# Nanobody variants against a RecA-dependent nuclease

The target was the recombination enhancement RecA-dependent nuclease from unclassified Caudoviricetes.

Target sequence: MNSKEKAHIEKVVSLGCVVCSELGIQDSPAEAHHIGNGTMGKKASNFEVIPLCPSHHRLGGYGVAVHAGRKAFESAYGTERGLLEIVLEKVNE

Starting nanobody, numbered sequentially: QLQLVESGGGLVQAGGSMRLSCAASRNFFLGIVGWHRQAPGKQRELVAKIYRNETDYADSVKGRFTISRDNTKNTVYLQMNSLKVEDTAVYYCAARKILSTSPYWGQGTQVTVSS

Folding the sequences together gives this model.
Amino acid sequence: MNSKEKAHIEKVVSLGCVVCSELGIQDSPAEAHHIGNGTMGKKASNFEVIPLCPSHHRLGGYGVAVHAGRKAFESAYGTERGLLEIVLEKVNE
Amino acid sequence: QLQLVESGGGLVQAGGSMRLSCAASRNFFLGIVGWHRQAPGKQRELVAKIYRNETDYADSVKGRFTISRDNTKNTVYLQMNSLKVEDTAVYYCAARKILSTSPYWGQGTQVTVSS
Repeated sequence: MNSKEKAHIEKVVSLGCVVCSELGIQDSPAEAHHIGNGTMGKKASNFEVIPLCPSHHRLGGYGVAVHAGRKAFESAYGTERGLLEIVLEKVNE
Repeated sequence: QLQLVESGGGLVQAGGSMRLSCAASRNFFLGIVGWHRQAPGKQRELVAKIYRNETDYADSVKGRFTISRDNTKNTVYLQMNSLKVEDTAVYYCAARKILSTSPYWGQGTQVTVSS
């Protein structure tokens, strides 16, 4: 991972959890979640990352954590692409 | 800030139909979006609200009005059927985060129902 990608991921994570923020909870500490794996055998892009708190990323149950069920997560909180659009707009402010 | 623009209002005869649109400046899927209305000399009242796939309606409009959301267009609609003269009002779109009490308001669109 090059320095440009590192800086991008650090900025994204510093925003806090995008799901919490959109619900009205500020400053929820976040982890990087790479969205939508590329084609089979390809790495996910380091520029297609959304910040999720541990609960929404991996520790929450079905319908809360994206890792517990992506479709259920997206039904509850919006598509990974839709959340990415929000994040990229904030990064570019 | 989130900006909301209402459209679709105008003059319609009683018994008619009209659809209002509320276009948001960005994706606001996790927010509550609602339609309120204010007739001259009256207090603003909630008409309908939508949160994700859940809807709620004022008793006075149940069965006649339908709120819906198109997240690909960042737009919320109010389909108004069987309109009555009593539905005449300025209709406002409001949006808020579920854990916030501070809504964003549109500028309003006039709906006039003539007998």

All structures and binding outcomes described here were computed rather than measured.

1. The predicted change in binding for N27Y was a large decrease from the starting design. N27, in the binder's CDR1, had rested against target I86. The tyrosine variant could not be placed reliably on the target, so the start remained the current lead.

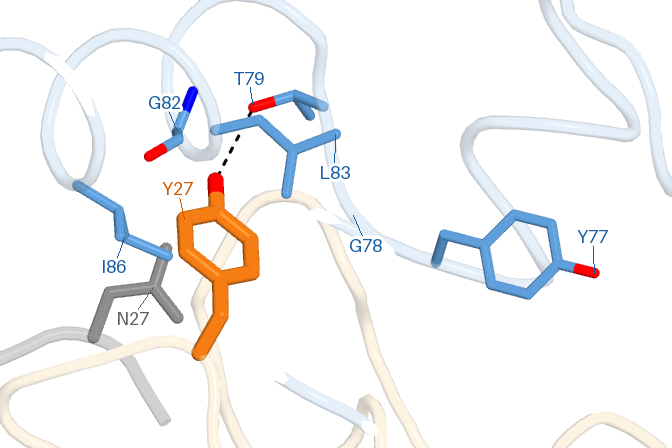
N27Y near target Y77, G78, G82 and I86, with the old side chain gray, the new one orange and target residues blue. Throughout, dashed lines are the polar contacts of just the one model drawn; the description keeps to bonds found in a majority of the models.

2. The modelled grip of the L30Y variant loosened sharply. L30 in CDR1 had nestled against target E22, L23 and Y77. No dependable binding arrangement emerged with tyrosine, whose larger, polar-tipped ring may have suited this site poorly.

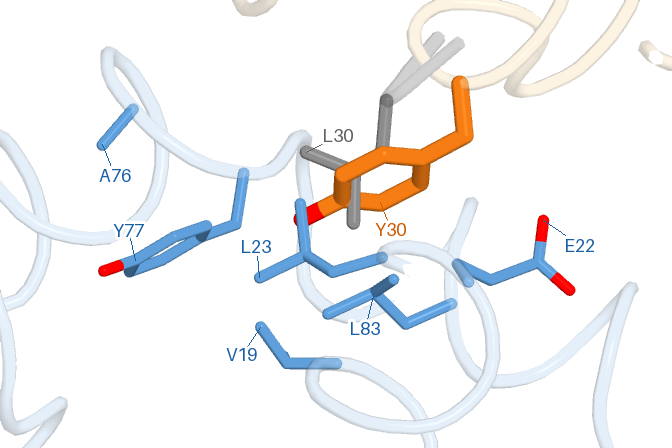
L30Y with target E22, L23 and Y77.

3. With N27S, the binder was predicted to bind far less readily. Serine may have been too short to preserve asparagine's contact with target I86, but the complex was too uncertain to confirm this.

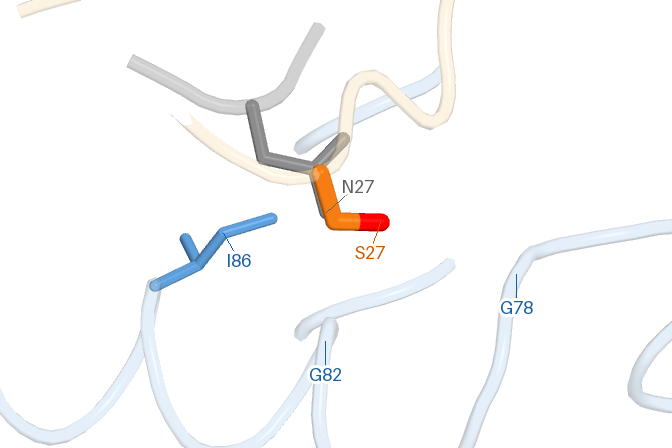
N27S with target G78, G82 and I86.

4. Predicted binding fell steeply for K97I. K97 in CDR3 had hydrogen-bonded to the backbone of target S21 and lain against E22 and G24. Isoleucine's side chain cannot donate that bond, which may explain why the variant found no clear placement.

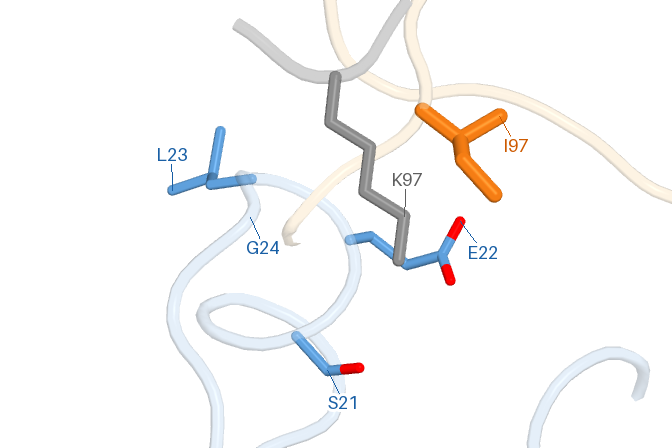
K97I laid onto the earlier design's pose, with target S21, E22 and G24.

5. The R26N variant had a much looser predicted grip. R26 in CDR1 had formed a salt bridge with target E22. Asparagine lacks both the charge and the reach of arginine, a plausible reason that no trustworthy complex emerged.

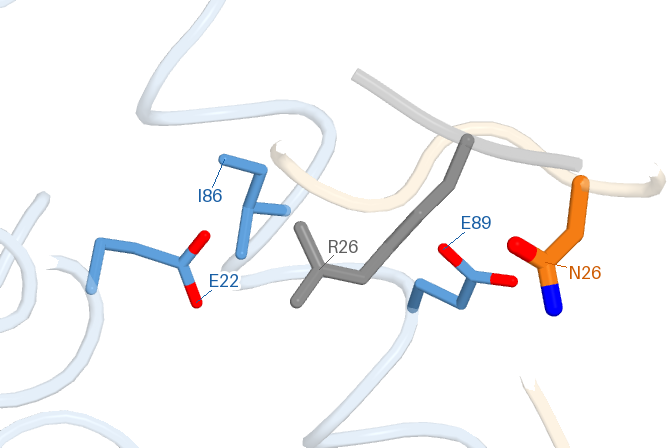
R26N laid onto the earlier design's pose, with target E22, I86 and E89.

6. Carrying K97L, the binder was expected to bind much less readily. Its position on the target became uncertain, as with isoleucine. A hydrocarbon side chain apparently could not replace lysine and its bond to target S21.

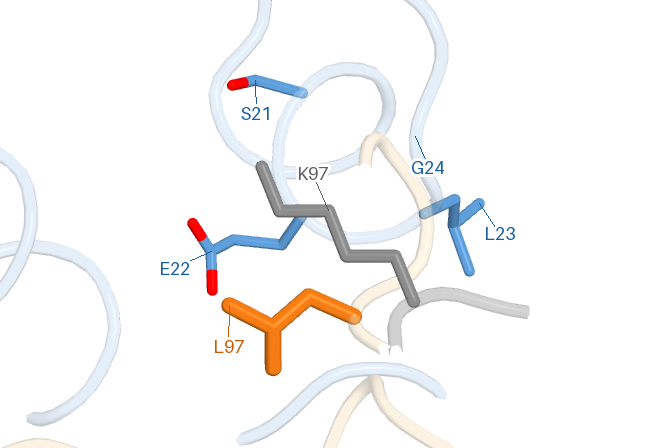
K97L laid onto the earlier design's pose, with target S21, E22 and G24.

7. For G31W, computed binding increased. G31 in CDR1 had made no stable contact, whereas tryptophan hydrogen-bonded to target E22. Its ring NH probably helped by giving this acidic residue another partner alongside binder R26. The variant became the current lead.

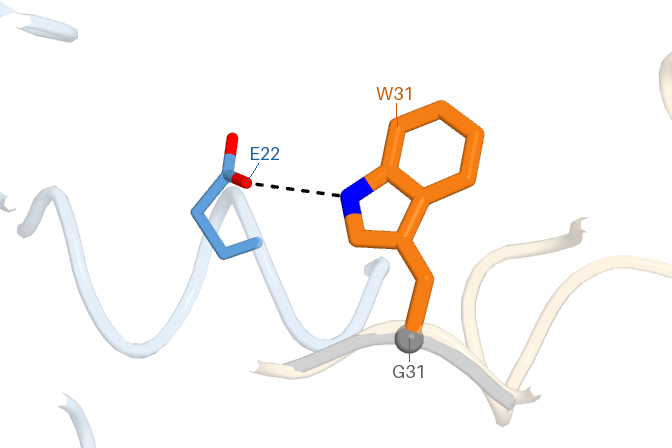
G31W with target E22.

8. The predicted grip tightened with I98L. Both isoleucine and leucine at this CDR3 position leaned on target L23, so the contacts did not explain the gain, though leucine's different branching may have fitted better. The current lead became G31W/I98L.

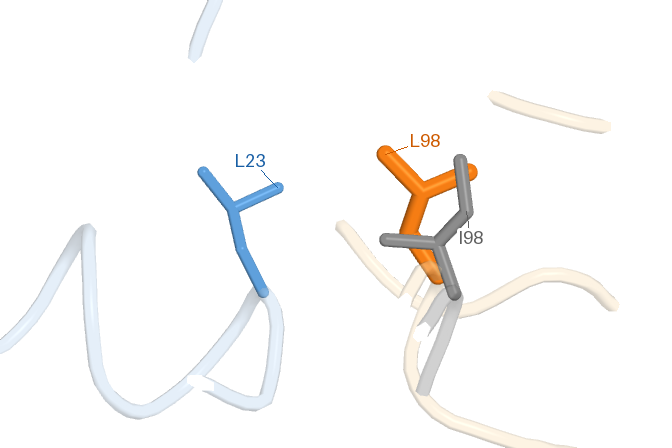
I98L with target L23.

9. With K97H, the binder was predicted to bind far less readily than the current lead. No reliable complex was obtained. Histidine can form hydrogen bonds, but its shorter, stiffer side chain may not have reached the target S21 backbone as lysine did.

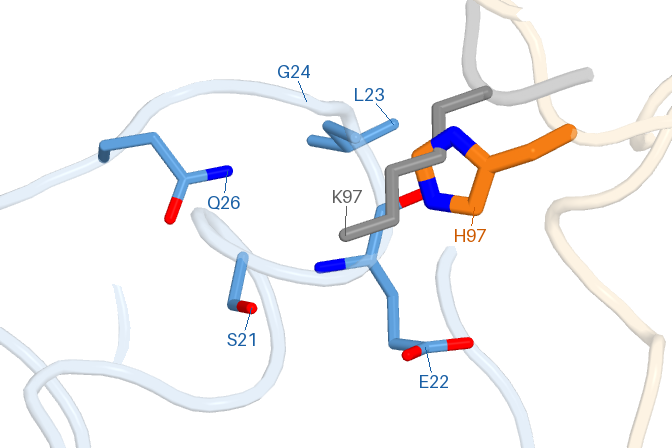
K97H with target S21, E22 and G24.

10. The computed effect of N27R was a decrease in binding. Arginine kept the contact with target I86, added G82 and formed a salt bridge with E85, while binder F29 gained contacts with target G82, L83 and I86. These additions left the decline unexplained, and the mutation was not kept.

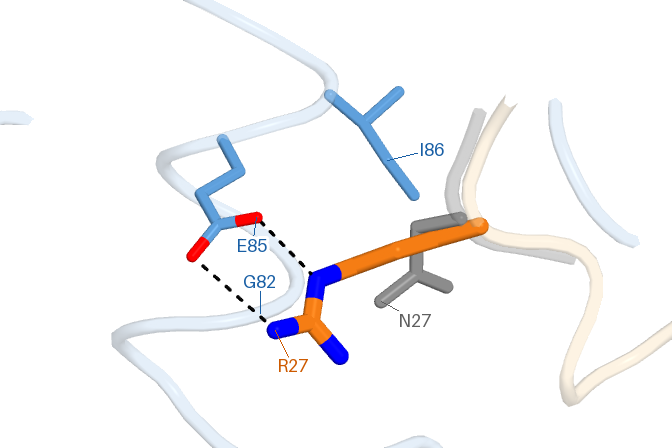
N27R with target G82, E85 and I86.

11. The modelled grip of the L30Q variant loosened greatly. Leucine's packing against target E22, L23 and Y77 gave way to an ill-defined complex. Together with L30Y, this suggested that the site preferred a nonpolar side chain of moderate size.

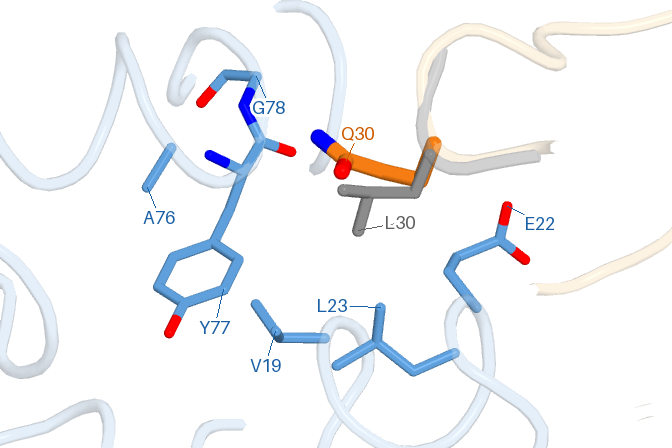
L30Q laid onto the earlier design's pose, with target E22, L23 and Y77.

12. With L99G, the binder was expected to bind much less readily. L99 in CDR3 had made a backbone-to-backbone hydrogen bond with target L23 and covered L23, G24 and I25. Glycine removed the side chain and probably made the loop more flexible, and the variant had no convincing placement.

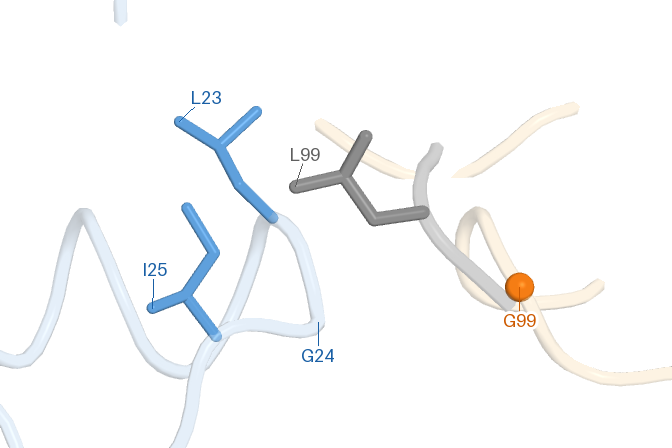
L99G with target L23, G24 and I25.

13. Predicted binding dropped sharply for R52Y. R52 in CDR2 had touched target A76 and hydrogen-bonded to its backbone. Tyrosine bonded to the target E74 backbone instead and contacted S75, A76 and G78, while binder F29 gained target L83. These contacts apparently did not offset losing the A76 bond or the positive charge.

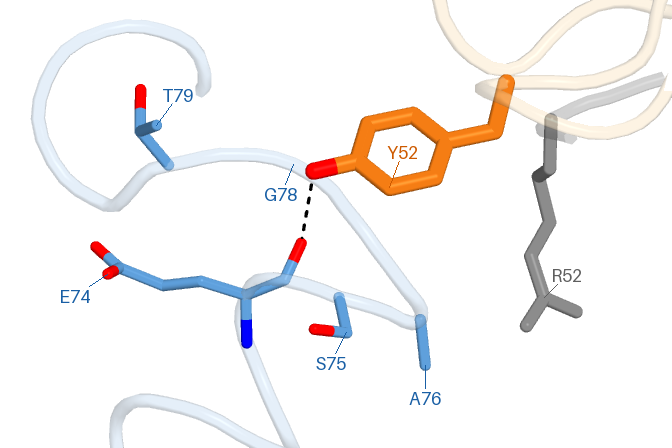
R52Y with target E74, S75, A76 and G78.

14. The computed grip of the R26Q variant was far looser. The salt bridge to target E22 disappeared, and glutamine only grazed target E89. As with R26N, this pointed to a need for arginine's charge and length.

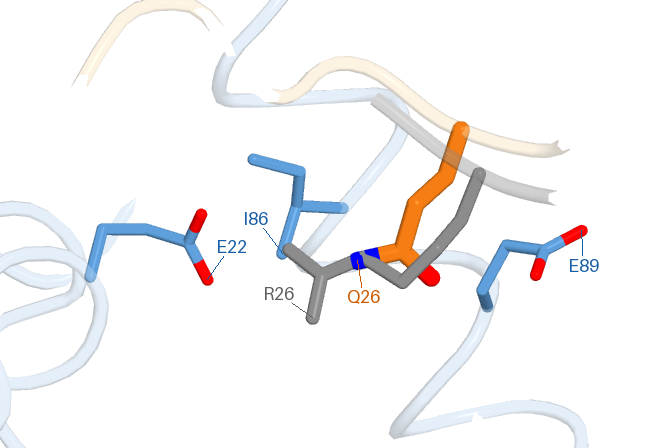
R26Q with target E22, I86 and E89.

15. Bearing L99S, the binder was predicted to bind far less readily. Serine kept the main-chain bond to target L23 and added hydrogen bonds to the L23 and G24 backbone, but lost leucine's packing on L23, G24 and I25. That packing seemed to matter more than extra polar bonds.

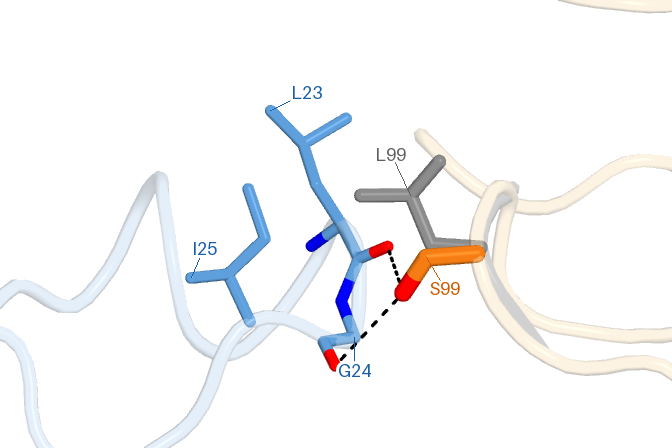
L99S with target L23, G24 and I25.

16. K97Y brought a large decrease in predicted binding. Tyrosine lay against target E22, L23 and G24 but lacked lysine's bond to S21, and binder L99 lost contact with target G24. The ring thus appeared a poor substitute for the hydrogen bond.

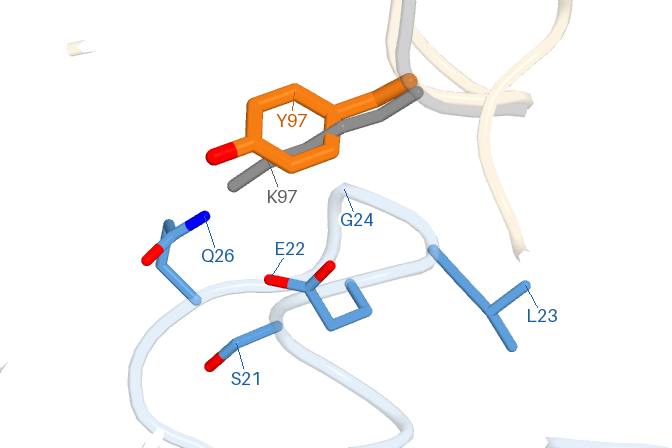
K97Y with target S21, E22, L23 and G24.

17. The modelled grip of the L99K variant stayed about the same. Lysine retained the backbone bond to target L23 and the packing on L23 and G24, though not I25, and binder L98 gained its own backbone bond to L23. Lysine's long carbon chain probably stood in for leucine. The current lead kept L99.

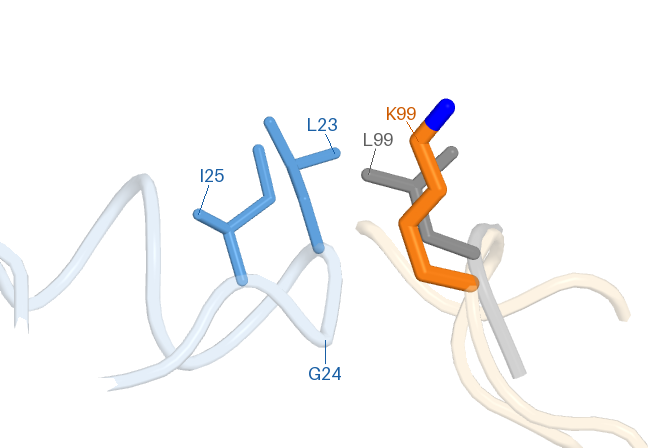
L99K with target L23, G24 and I25.

18. With N27Y added to G31W/I98L, the binder was predicted to bind more readily. Asparagine had touched only target I86, whereas tyrosine packed against G78, G82 and I86, hydrogen-bonded to the T79 backbone and bonded through its own backbone to E85. Binder R26 also gained contact with target I86. The same mutation had fared badly in trial 1, so W31, L98 or both may have steadied an arrangement that accommodated the ring. The variant became the current lead.

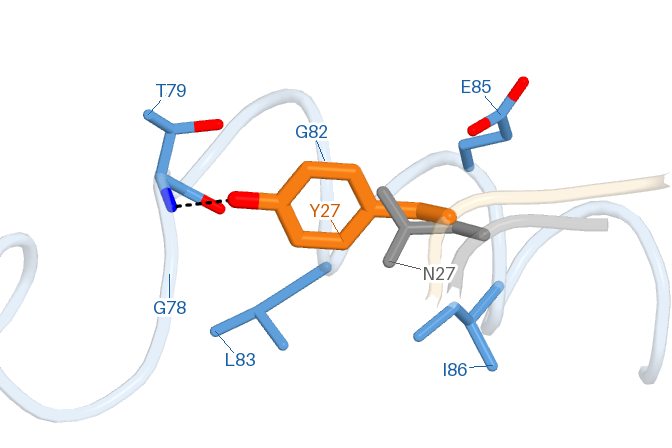
N27Y with target G78, T79, G82, E85 and I86.

19. Computed binding decreased for K97S. Serine lost the bond to target S21 and only brushed E22, L23 and G24. Binder R26 and W31 gained packing on target E85 and E22 respectively, while binder R52 lost its packing on target A76. The missing S21 bond was again a likely cause, and K97 stayed.

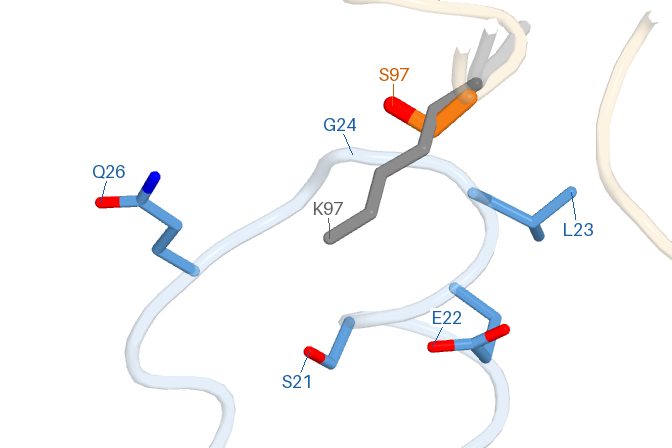
K97S with target S21, E22, L23 and G24.

The best design overall was N27Y/G31W/I98L, with a confidently modelled interface and far better predicted binding than the start.

Final sequence: QLQLVESGGGLVQAGGSMRLSCAASRYFFLWIVGWHRQAPGKQRELVAKIYRNETDYADSVKGRFTISRDNTKNTVYLQMNSLKVEDTAVYYCAARKLLSTSPYWGQGTQVTVSS

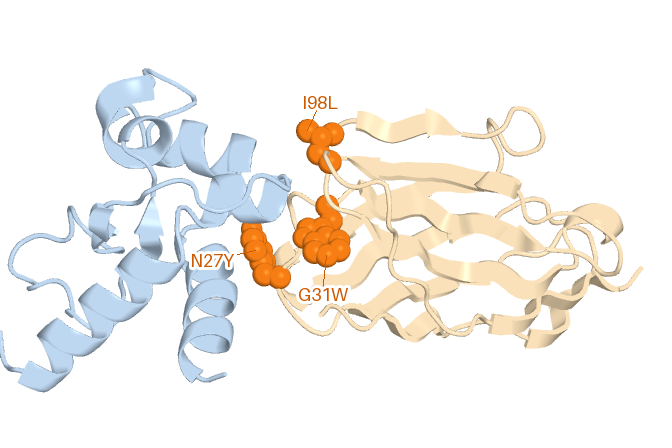
The whole final complex, with the target pale blue, the binder pale orange and side chains differing from the start as orange spheres.

Around target S21 to I25, the predictions favored specific polar bonds combined with aliphatic packing. Target E22 took a salt bridge from binder R26 and a hydrogen bond from W31, and the target S21 backbone took one from K97. Next to target L23, the binder did best with leucine at 30 and 98, although L98 was not among the final model's contacts. Position 99 called for a side chain long enough to pack, either leucine or lysine.

Around target A76 to E89, the predictions favored binder R52 bonded to the A76 backbone and, once G31W/I98L was present, tyrosine at 27. Binder F29 lay against target Y77 and G78, and framework N74 hydrogen-bonded to target E85, though neither was varied.

The predictions argued against neutral amides at binder position 26, serine or arginine at 27, tyrosine or glutamine at 30, tyrosine at 52, very small residues at 99 and every tested replacement of K97. Extra contacts alone did not ensure better predicted binding, particularly when they came at the cost of an existing hydrogen bond.